Biochemist: The target is L-dopachrome isomerase from Desulfatibacillum, and the binder is a nanobody directed at a mostly helical patch on it.

The target sequence is: MPLIKIETNQAISEPARQGVMEKASAFVANLFGKTEQYVMVTLEPGKDMMFGATTGPTAQVTIKKIGLDAEKCSEYAKAVCDFLQQELDVPPDRVFAAFEDVNPKQLGWNGKTFG

The starting nanobody is: DVQLVESGGGLVQAGGSLRVSCAASGRTTSILVMGWFRQAPGKEREFVAAIFLYSGNTYYADSVKGRFTISRDSAKNTVYLQMNSLKPEDTAVYYCAAAAYVKESRLRQPSGYNYWGQGTQVTVSS

A model of the two together, with the target as the first chain:
Amino acid sequence: MPLIKIETNQAISEPARQGVMEKASAFVANLFGKTEQYVMVTLEPGKDMMFGATTGPTAQVTIKKIGLDAEKCSEYAKAVCDFLQQELDVPPDRVFAAFEDVNPKQLGWNGKTFG
Amino acid sequence: DVQLVESGGGLVQAGGSLRVSCAASGRTTSILVMGWFRQAPGKEREFVAAIFLYSGNTYYADSVKGRFTISRDSAKNTVYLQMNSLKPEDTAVYYCAAAAYVKESRLRQPSGYNYWGQGTQVTVSS
């Protein structure tokens, strides 16, 4: 059950947004070896963003997952950067990727928690 | 920009074992999924096994589950298919496949994968 939120100043045309969300869903499911059944994608293009005091292409990605292994986050961050460069033309040195391990007792779905 | 090269095919007697390998080169850090498909003469290419390179999670066709094992090396550049208890029905050309990522509905379909090797022949004699 990963959640991925992508915030970027890159423009994505209205017709292309669903395709990007579908690719992000598959990407994060593949990264963690999960089905897409409980994957949530939030895509926020065209944001007012600054990084390093400049407004060139940039993105922030937040990934939340139950049982996220902090020791693997450097590998995950590299995969995220590759995805954003390929799909959104954001250079790796202008990406923040934040990873949050979620307590299953504190994540609800369908009126229940996972824990 | 990713090249896949299979090796290890050959002739083996029924009940025997064989291991095939697939080495990936080029821009391999962008690949999250690798797998094996096979094609017998006169048949369509069919799914055998897949591995998600970061998690190590594996998936198998029902026809090979319990007999075949897909694995990866620690560098995640090479995948292996260990084939045990081979049957004449396993005779096919085995193709390595890879993708940056695969939509769930296409994991078991050739259309889900972007890169393909040339294939290696596995022949199981009775």

What does the site offer?

Structural biologist: Numbering each chain sequentially, with no antibody scheme, it spans target helix residues from E22 to F32 and from K72 to E87, plus loop residues G33, T35 and E36. Hydrophobic F27, L31 and F83 lie among polar and charged neighbours. The structures and binding outcomes here are all predictions, with no measurements behind them.

Biochemist: Is predicted binding stronger or weaker with Y101->A in the binder's CDR3?

Structural biologist: Weaker, so the starting design remains our baseline. The tyrosine lies against target K23, A26, F27, N30 and F83 and hydrogen-bonds to E87, whereas alanine reaches only A26. Binder K103 also loses its salt bridge to target E22. The ring's broad coverage probably matters.

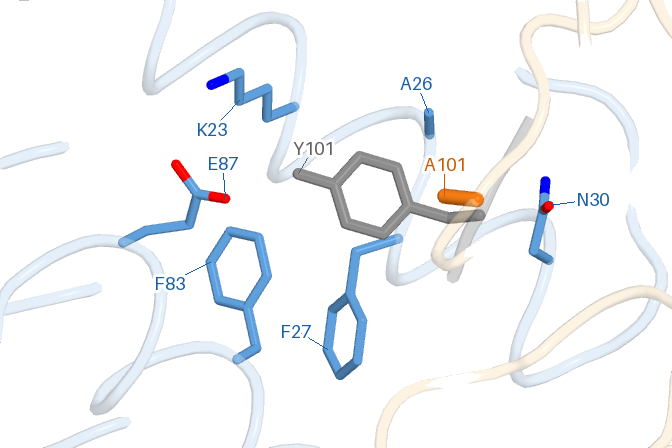
Y101->A is shown near target A26, F27 and F83, with the old side chain gray, the new one orange and target residues blue. Each close-up shows one of several predicted models, with close polar atoms joined by dashes; the discussion ignores those that don't recur across predictions.

Biochemist: Should Y54->F/Y101->W, in CDR2 and CDR3, be avoided?

Structural biologist: Yes, predicted binding drops. Phenylalanine keeps target L31, E75 and Y76, loses A79 and adds a backbone hydrogen bond to K72. Tryptophan loses target K23 and the hydrogen bond to E87. Both positions stay aromatic, and I can't say which substitution is responsible.

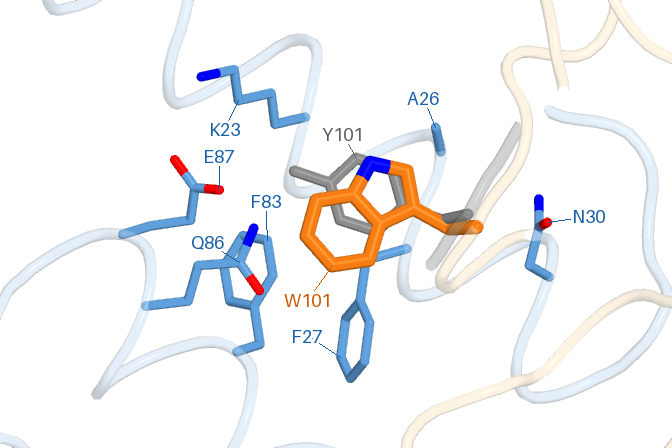
Y101->W is shown with target K23, F27, F83 and E87.

Biochemist: Is S55->G/N57->Q in CDR2 likely to gain or lose affinity?

Structural biologist: Likely to lose a great deal. In the baseline, binder S55 only grazes target L31, F32 and G33, while binder N57 hydrogen-bonds to the G33 backbone. The variant has no reliable placement. Glycine might loosen the loop, or the longer glutamine might misplace that bond.

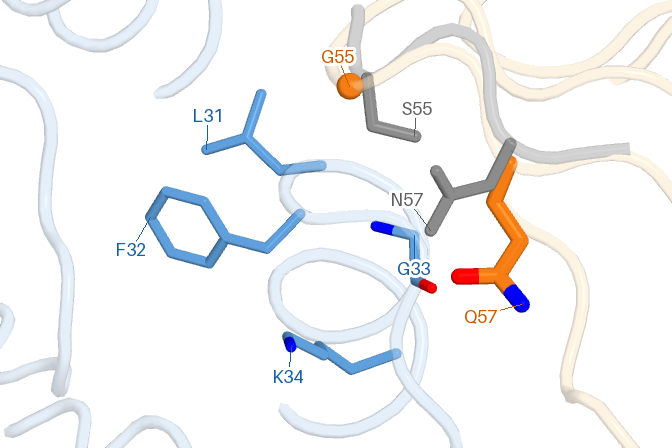
S55->G/N57->Q is overlaid on the earlier pose beside target L31, F32 and G33.

Biochemist: With V33->T/F52->I, in CDR1 and CDR2, should we expect improvement?

Structural biologist: No, expect a steep decline. Both original side chains rest against target N30, and F52 also meets target G33. There is no trustworthy arrangement to inspect afterwards, but adding a hydroxyl or removing the flat ring could disturb that fit.

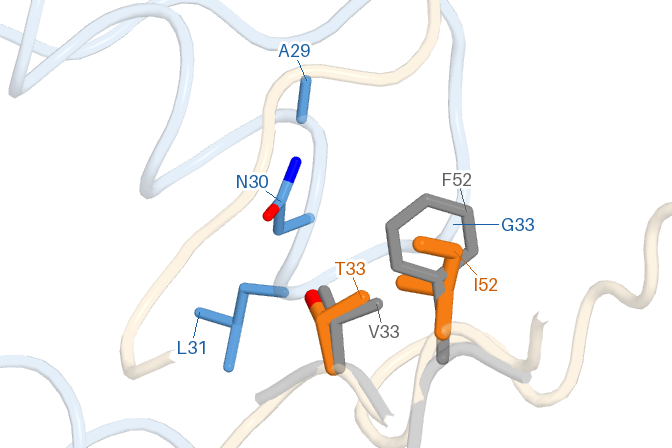
V33->T/F52->I is superimposed on the earlier pose near target N30 and G33.

Biochemist: Does A100->F/K103->F in CDR3 do anything to binding?

Structural biologist: Yes, it is predicted to strengthen it, and this variant becomes the baseline. A100 has no steady contact, but F100 reaches target F27, D82, F83 and Q86. F103 trades the salt bridge for packing along target E22, K23 and A26, and binder S30 gains a hydrogen bond to target D82. Burying more surface plausibly helps, since even charged side chains offer nonpolar stems, though neither ring can take sole credit.

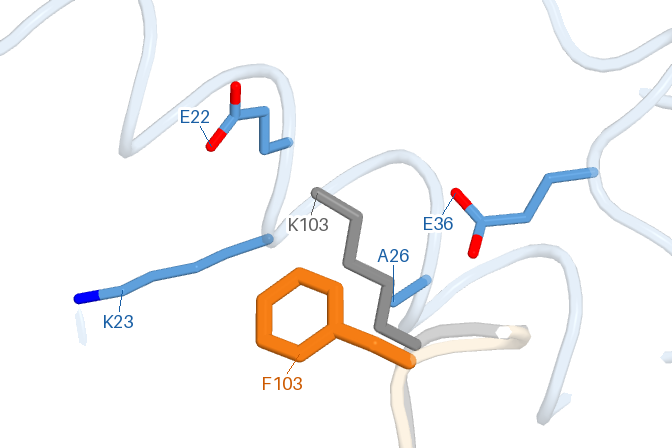
K103->F is shown with target E22, K23 and A26.

Biochemist: Which word fits the modelled binding of S55->D in CDR2, stronger or weaker?

Structural biologist: Weaker, by a wide margin. Serine just brushes target L31, F32 and G33, and the aspartate variant cannot be placed with confidence. Perhaps a carboxylate there sheds water without finding a compensating partner. A light contact doesn't guarantee a tolerant position.

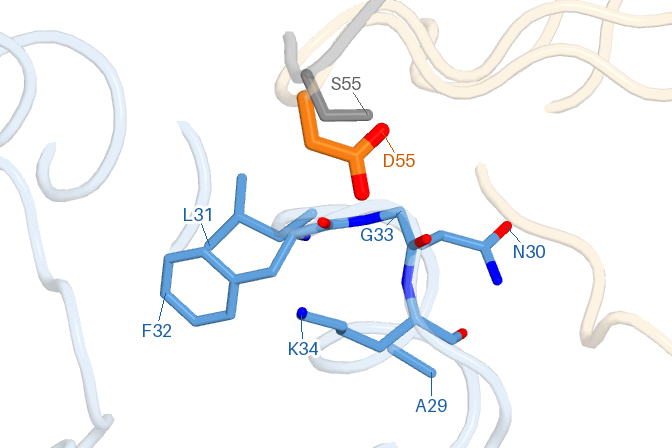
S55->D is overlaid on the earlier pose beside target L31, F32, G33 and K34.

Biochemist: Should we steer clear of F100->W/E104->T in CDR3?

Structural biologist: Not necessarily; it is predicted to be about neutral, and the baseline stays. Threonine replaces a like-charge encounter with target E36 by an extra hydrogen bond. Tryptophan, however, keeps only target Q86, and binder S30 loses its bond to target D82. A gain and a loss may be cancelling.

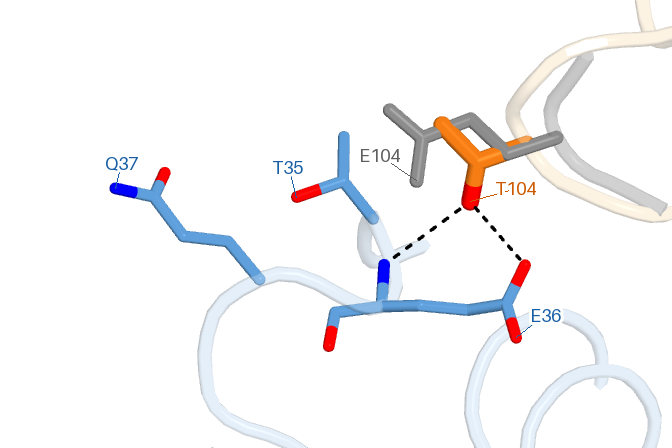
E104->T is shown with target T35, E36 and Q37.

Biochemist: Would you expect F100->P/F103->W to gain or lose affinity?

Structural biologist: To lose it, by the prediction. Proline gives up the ring's packing and scarcely reaches target Q86, while tryptophan covers the same target residues as F103. Binder T29 replaces S30 in bonding to target D82. The missing ring at 100 is the likelier cause, though it isn't isolated.

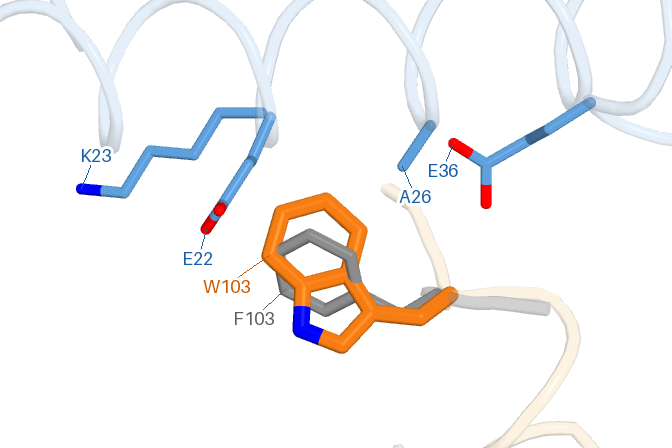
F103->W is shown beside target E22, K23 and A26.

Biochemist: If we introduce Y54->N/Y101->D, should the binder improve?

Structural biologist: No, expect a large decline, with no dependable pose. The substitutions remove one ring from target L31, E75 and Y76 and another from the patch around F27 and F83. Small polar replacements probably cover these poorly, and target E87 could repel the aspartate.

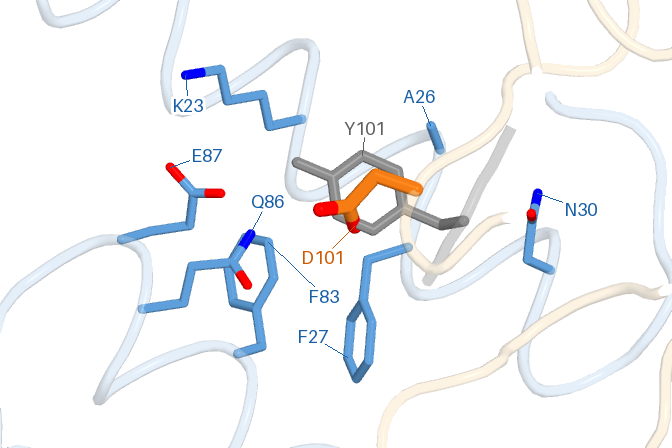
Y101->D is laid onto the earlier pose near target F27, F83 and E87.

Biochemist: Does Y101->T/F103->Y affect binding at all?

Structural biologist: Yes, computed binding weakens greatly. Both baseline rings touch target K23 and A26, and the variant's contacts are uncertain. Shrinking residue 101 is a reasonable suspect given the alanine result, so tyrosine at 103 can't be judged separately.

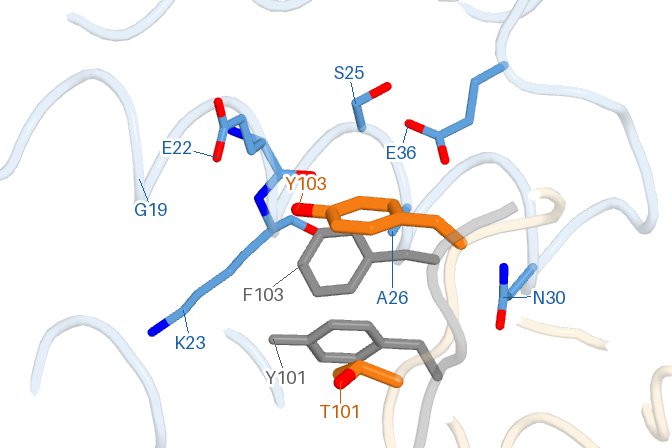
Y101->T/F103->Y is overlaid on the earlier pose with target E22, K23, A26 and N30.

Biochemist: Stronger or weaker for T29->F/Y54->H, in CDR1 and CDR2?

Structural biologist: Stronger in the prediction, making this the baseline. Threonine hardly meets target D82, whereas phenylalanine settles against D82 and Q86. Neighbouring binder S30 adds contact with target A79 and a backbone hydrogen bond to D82. Histidine leaves target L31 and Y76 but hydrogen-bonds to E75 and, through its backbone, to K72. Either loop could supply the gain.

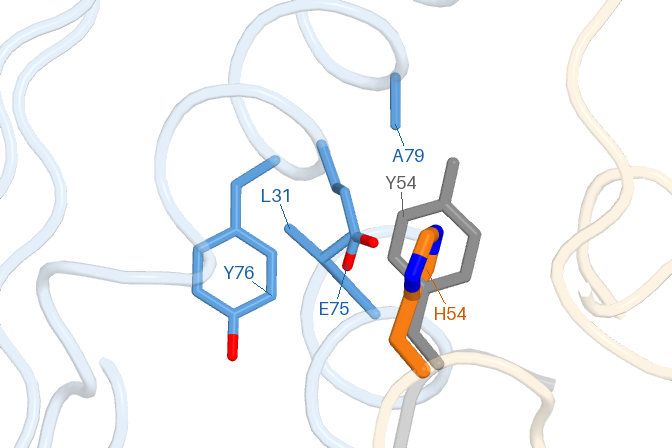
Y54->H is shown with target L31, E75, Y76 and A79.

Biochemist: Is L32->H/F100->R, in CDR1 and CDR3, one to avoid?

Structural biologist: Yes, predicted binding drops sharply. Histidine keeps target F27 but exchanges N30 and L31 for A79. Arginine leaves target F27, D82 and F83 and bonds to Q86. Binder F29 and S30 lose contacts too. Polar groups seem poorly suited to this hydrophobic centre.

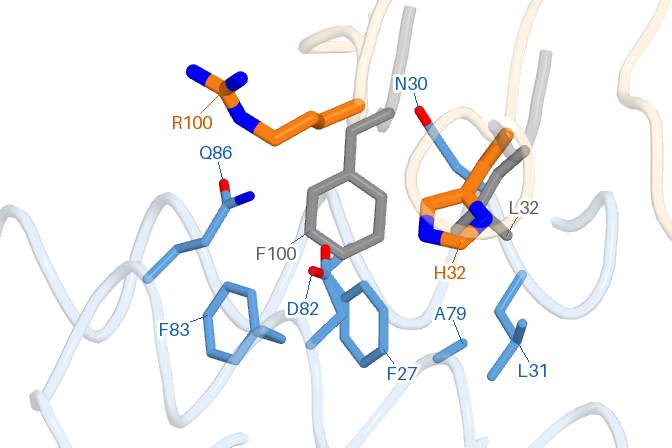
L32->H/F100->R is shown among target F27, L31, F83 and Q86.

Biochemist: How do you assess M34->S/H54->G, in CDR1 and CDR2: affinity gained or lost?

Structural biologist: Likely lost, and heavily. No convincing pose emerges. Glycine removes the side chain that meets target E75. Binder M34 has no steady target contact, so interface contacts can't explain any part it plays; it may support the nanobody's fold.

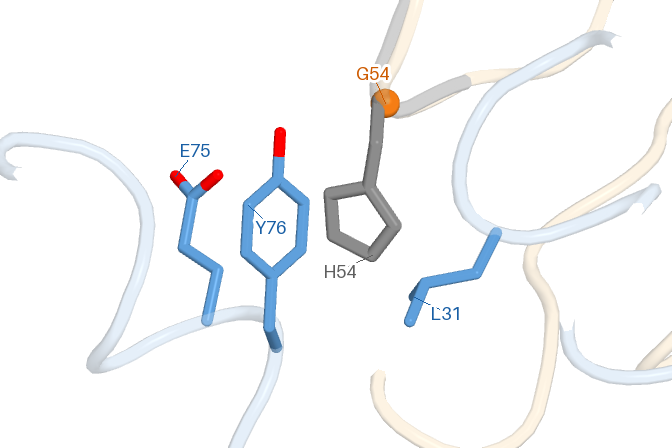
H54->G is superimposed on the earlier pose near target L31, E75 and Y76.

Biochemist: Should we expect H54->L to improve the binder?

Structural biologist: Yes, improvement is expected, and it becomes the baseline. Leucine keeps the backbone bond to target K72 and the packing against E75, loses the E75 hydrogen bond and adds contact with Y76. Binder Y101 also loses its bond to target E87. Nonpolar fit apparently outweighs those losses.

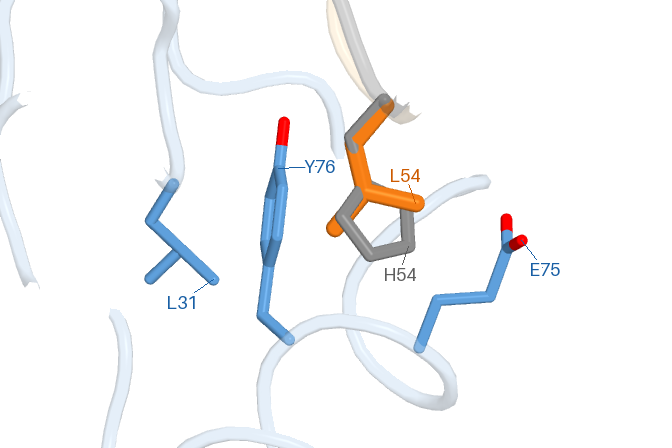
H54->L is shown with target L31, E75 and Y76.

Biochemist: Does F100->Y/Y101->R change binding?

Structural biologist: Yes, it is predicted to weaken it severely, leaving the pose unresolved. Both baseline rings lie against target F27 and F83, where a new hydroxyl or positive charge may be costly to bury.

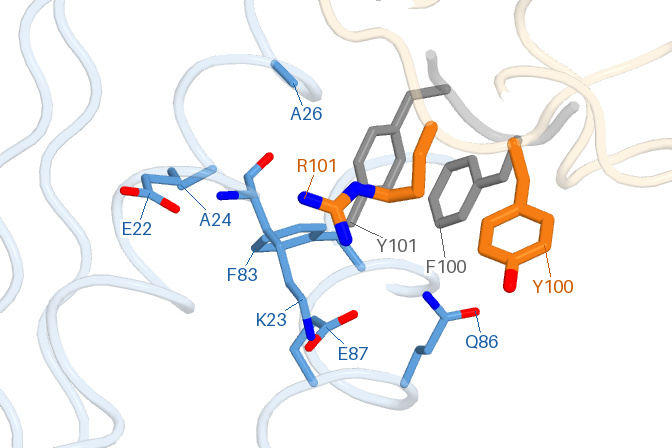
F100->Y/Y101->R is laid onto the earlier pose near target K23, A26, F83 and E87.

Biochemist: Which design comes out best overall?

Structural biologist: The one carrying T29->F/Y54->L/A100->F/K103->F relative to the start. Its predicted binding is far better than the original's, and its interface is modelled with confidence.

Its sequence is: DVQLVESGGGLVQAGGSLRVSCAASGRTFSILVMGWFRQAPGKEREFVAAIFLLSGNTYYADSVKGRFTISRDSAKNTVYLQMNSLKPEDTAVYYCAAAFYVFESRLRQPSGYNYWGQGTQVTVSS

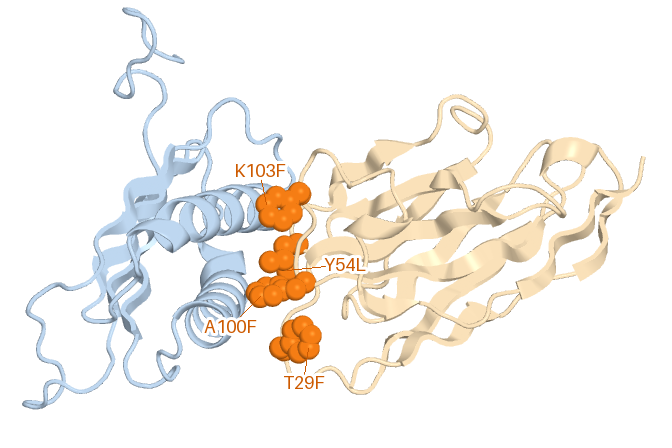
The final complex shows the target in pale blue and the binder in pale orange, with side chains that differ from the start as orange spheres.

Biochemist: What does this target want from a binder?

Structural biologist: The predictions favor broad hydrophobic coverage of its helices. Binder F100 and Y101 cover target F27 and F83, with binder L32 alongside. At 101, the ring seems to matter more than its hydrogen bond. Binder F103 extends the packing toward target E22 and K23, and binder F29 toward target D82, although none of the added phenylalanines is assessed alone. At binder 54, leucine is favored over histidine against target E75 and Y76.

The predictions also favor retaining binder V33 and F52 against target N30. The best model keeps hydrogen bonds from binder S30, N57 and V102 to target D82, G33 and N30 respectively, and a salt bridge from binder framework K76 to target E75. They argue most directly against alanine at binder 101 and aspartate at 55. Less certainly, because those substitutions come in pairs, they discourage charge at 100 or 101, proline at 100, histidine at 32, and glycine or asparagine at 54.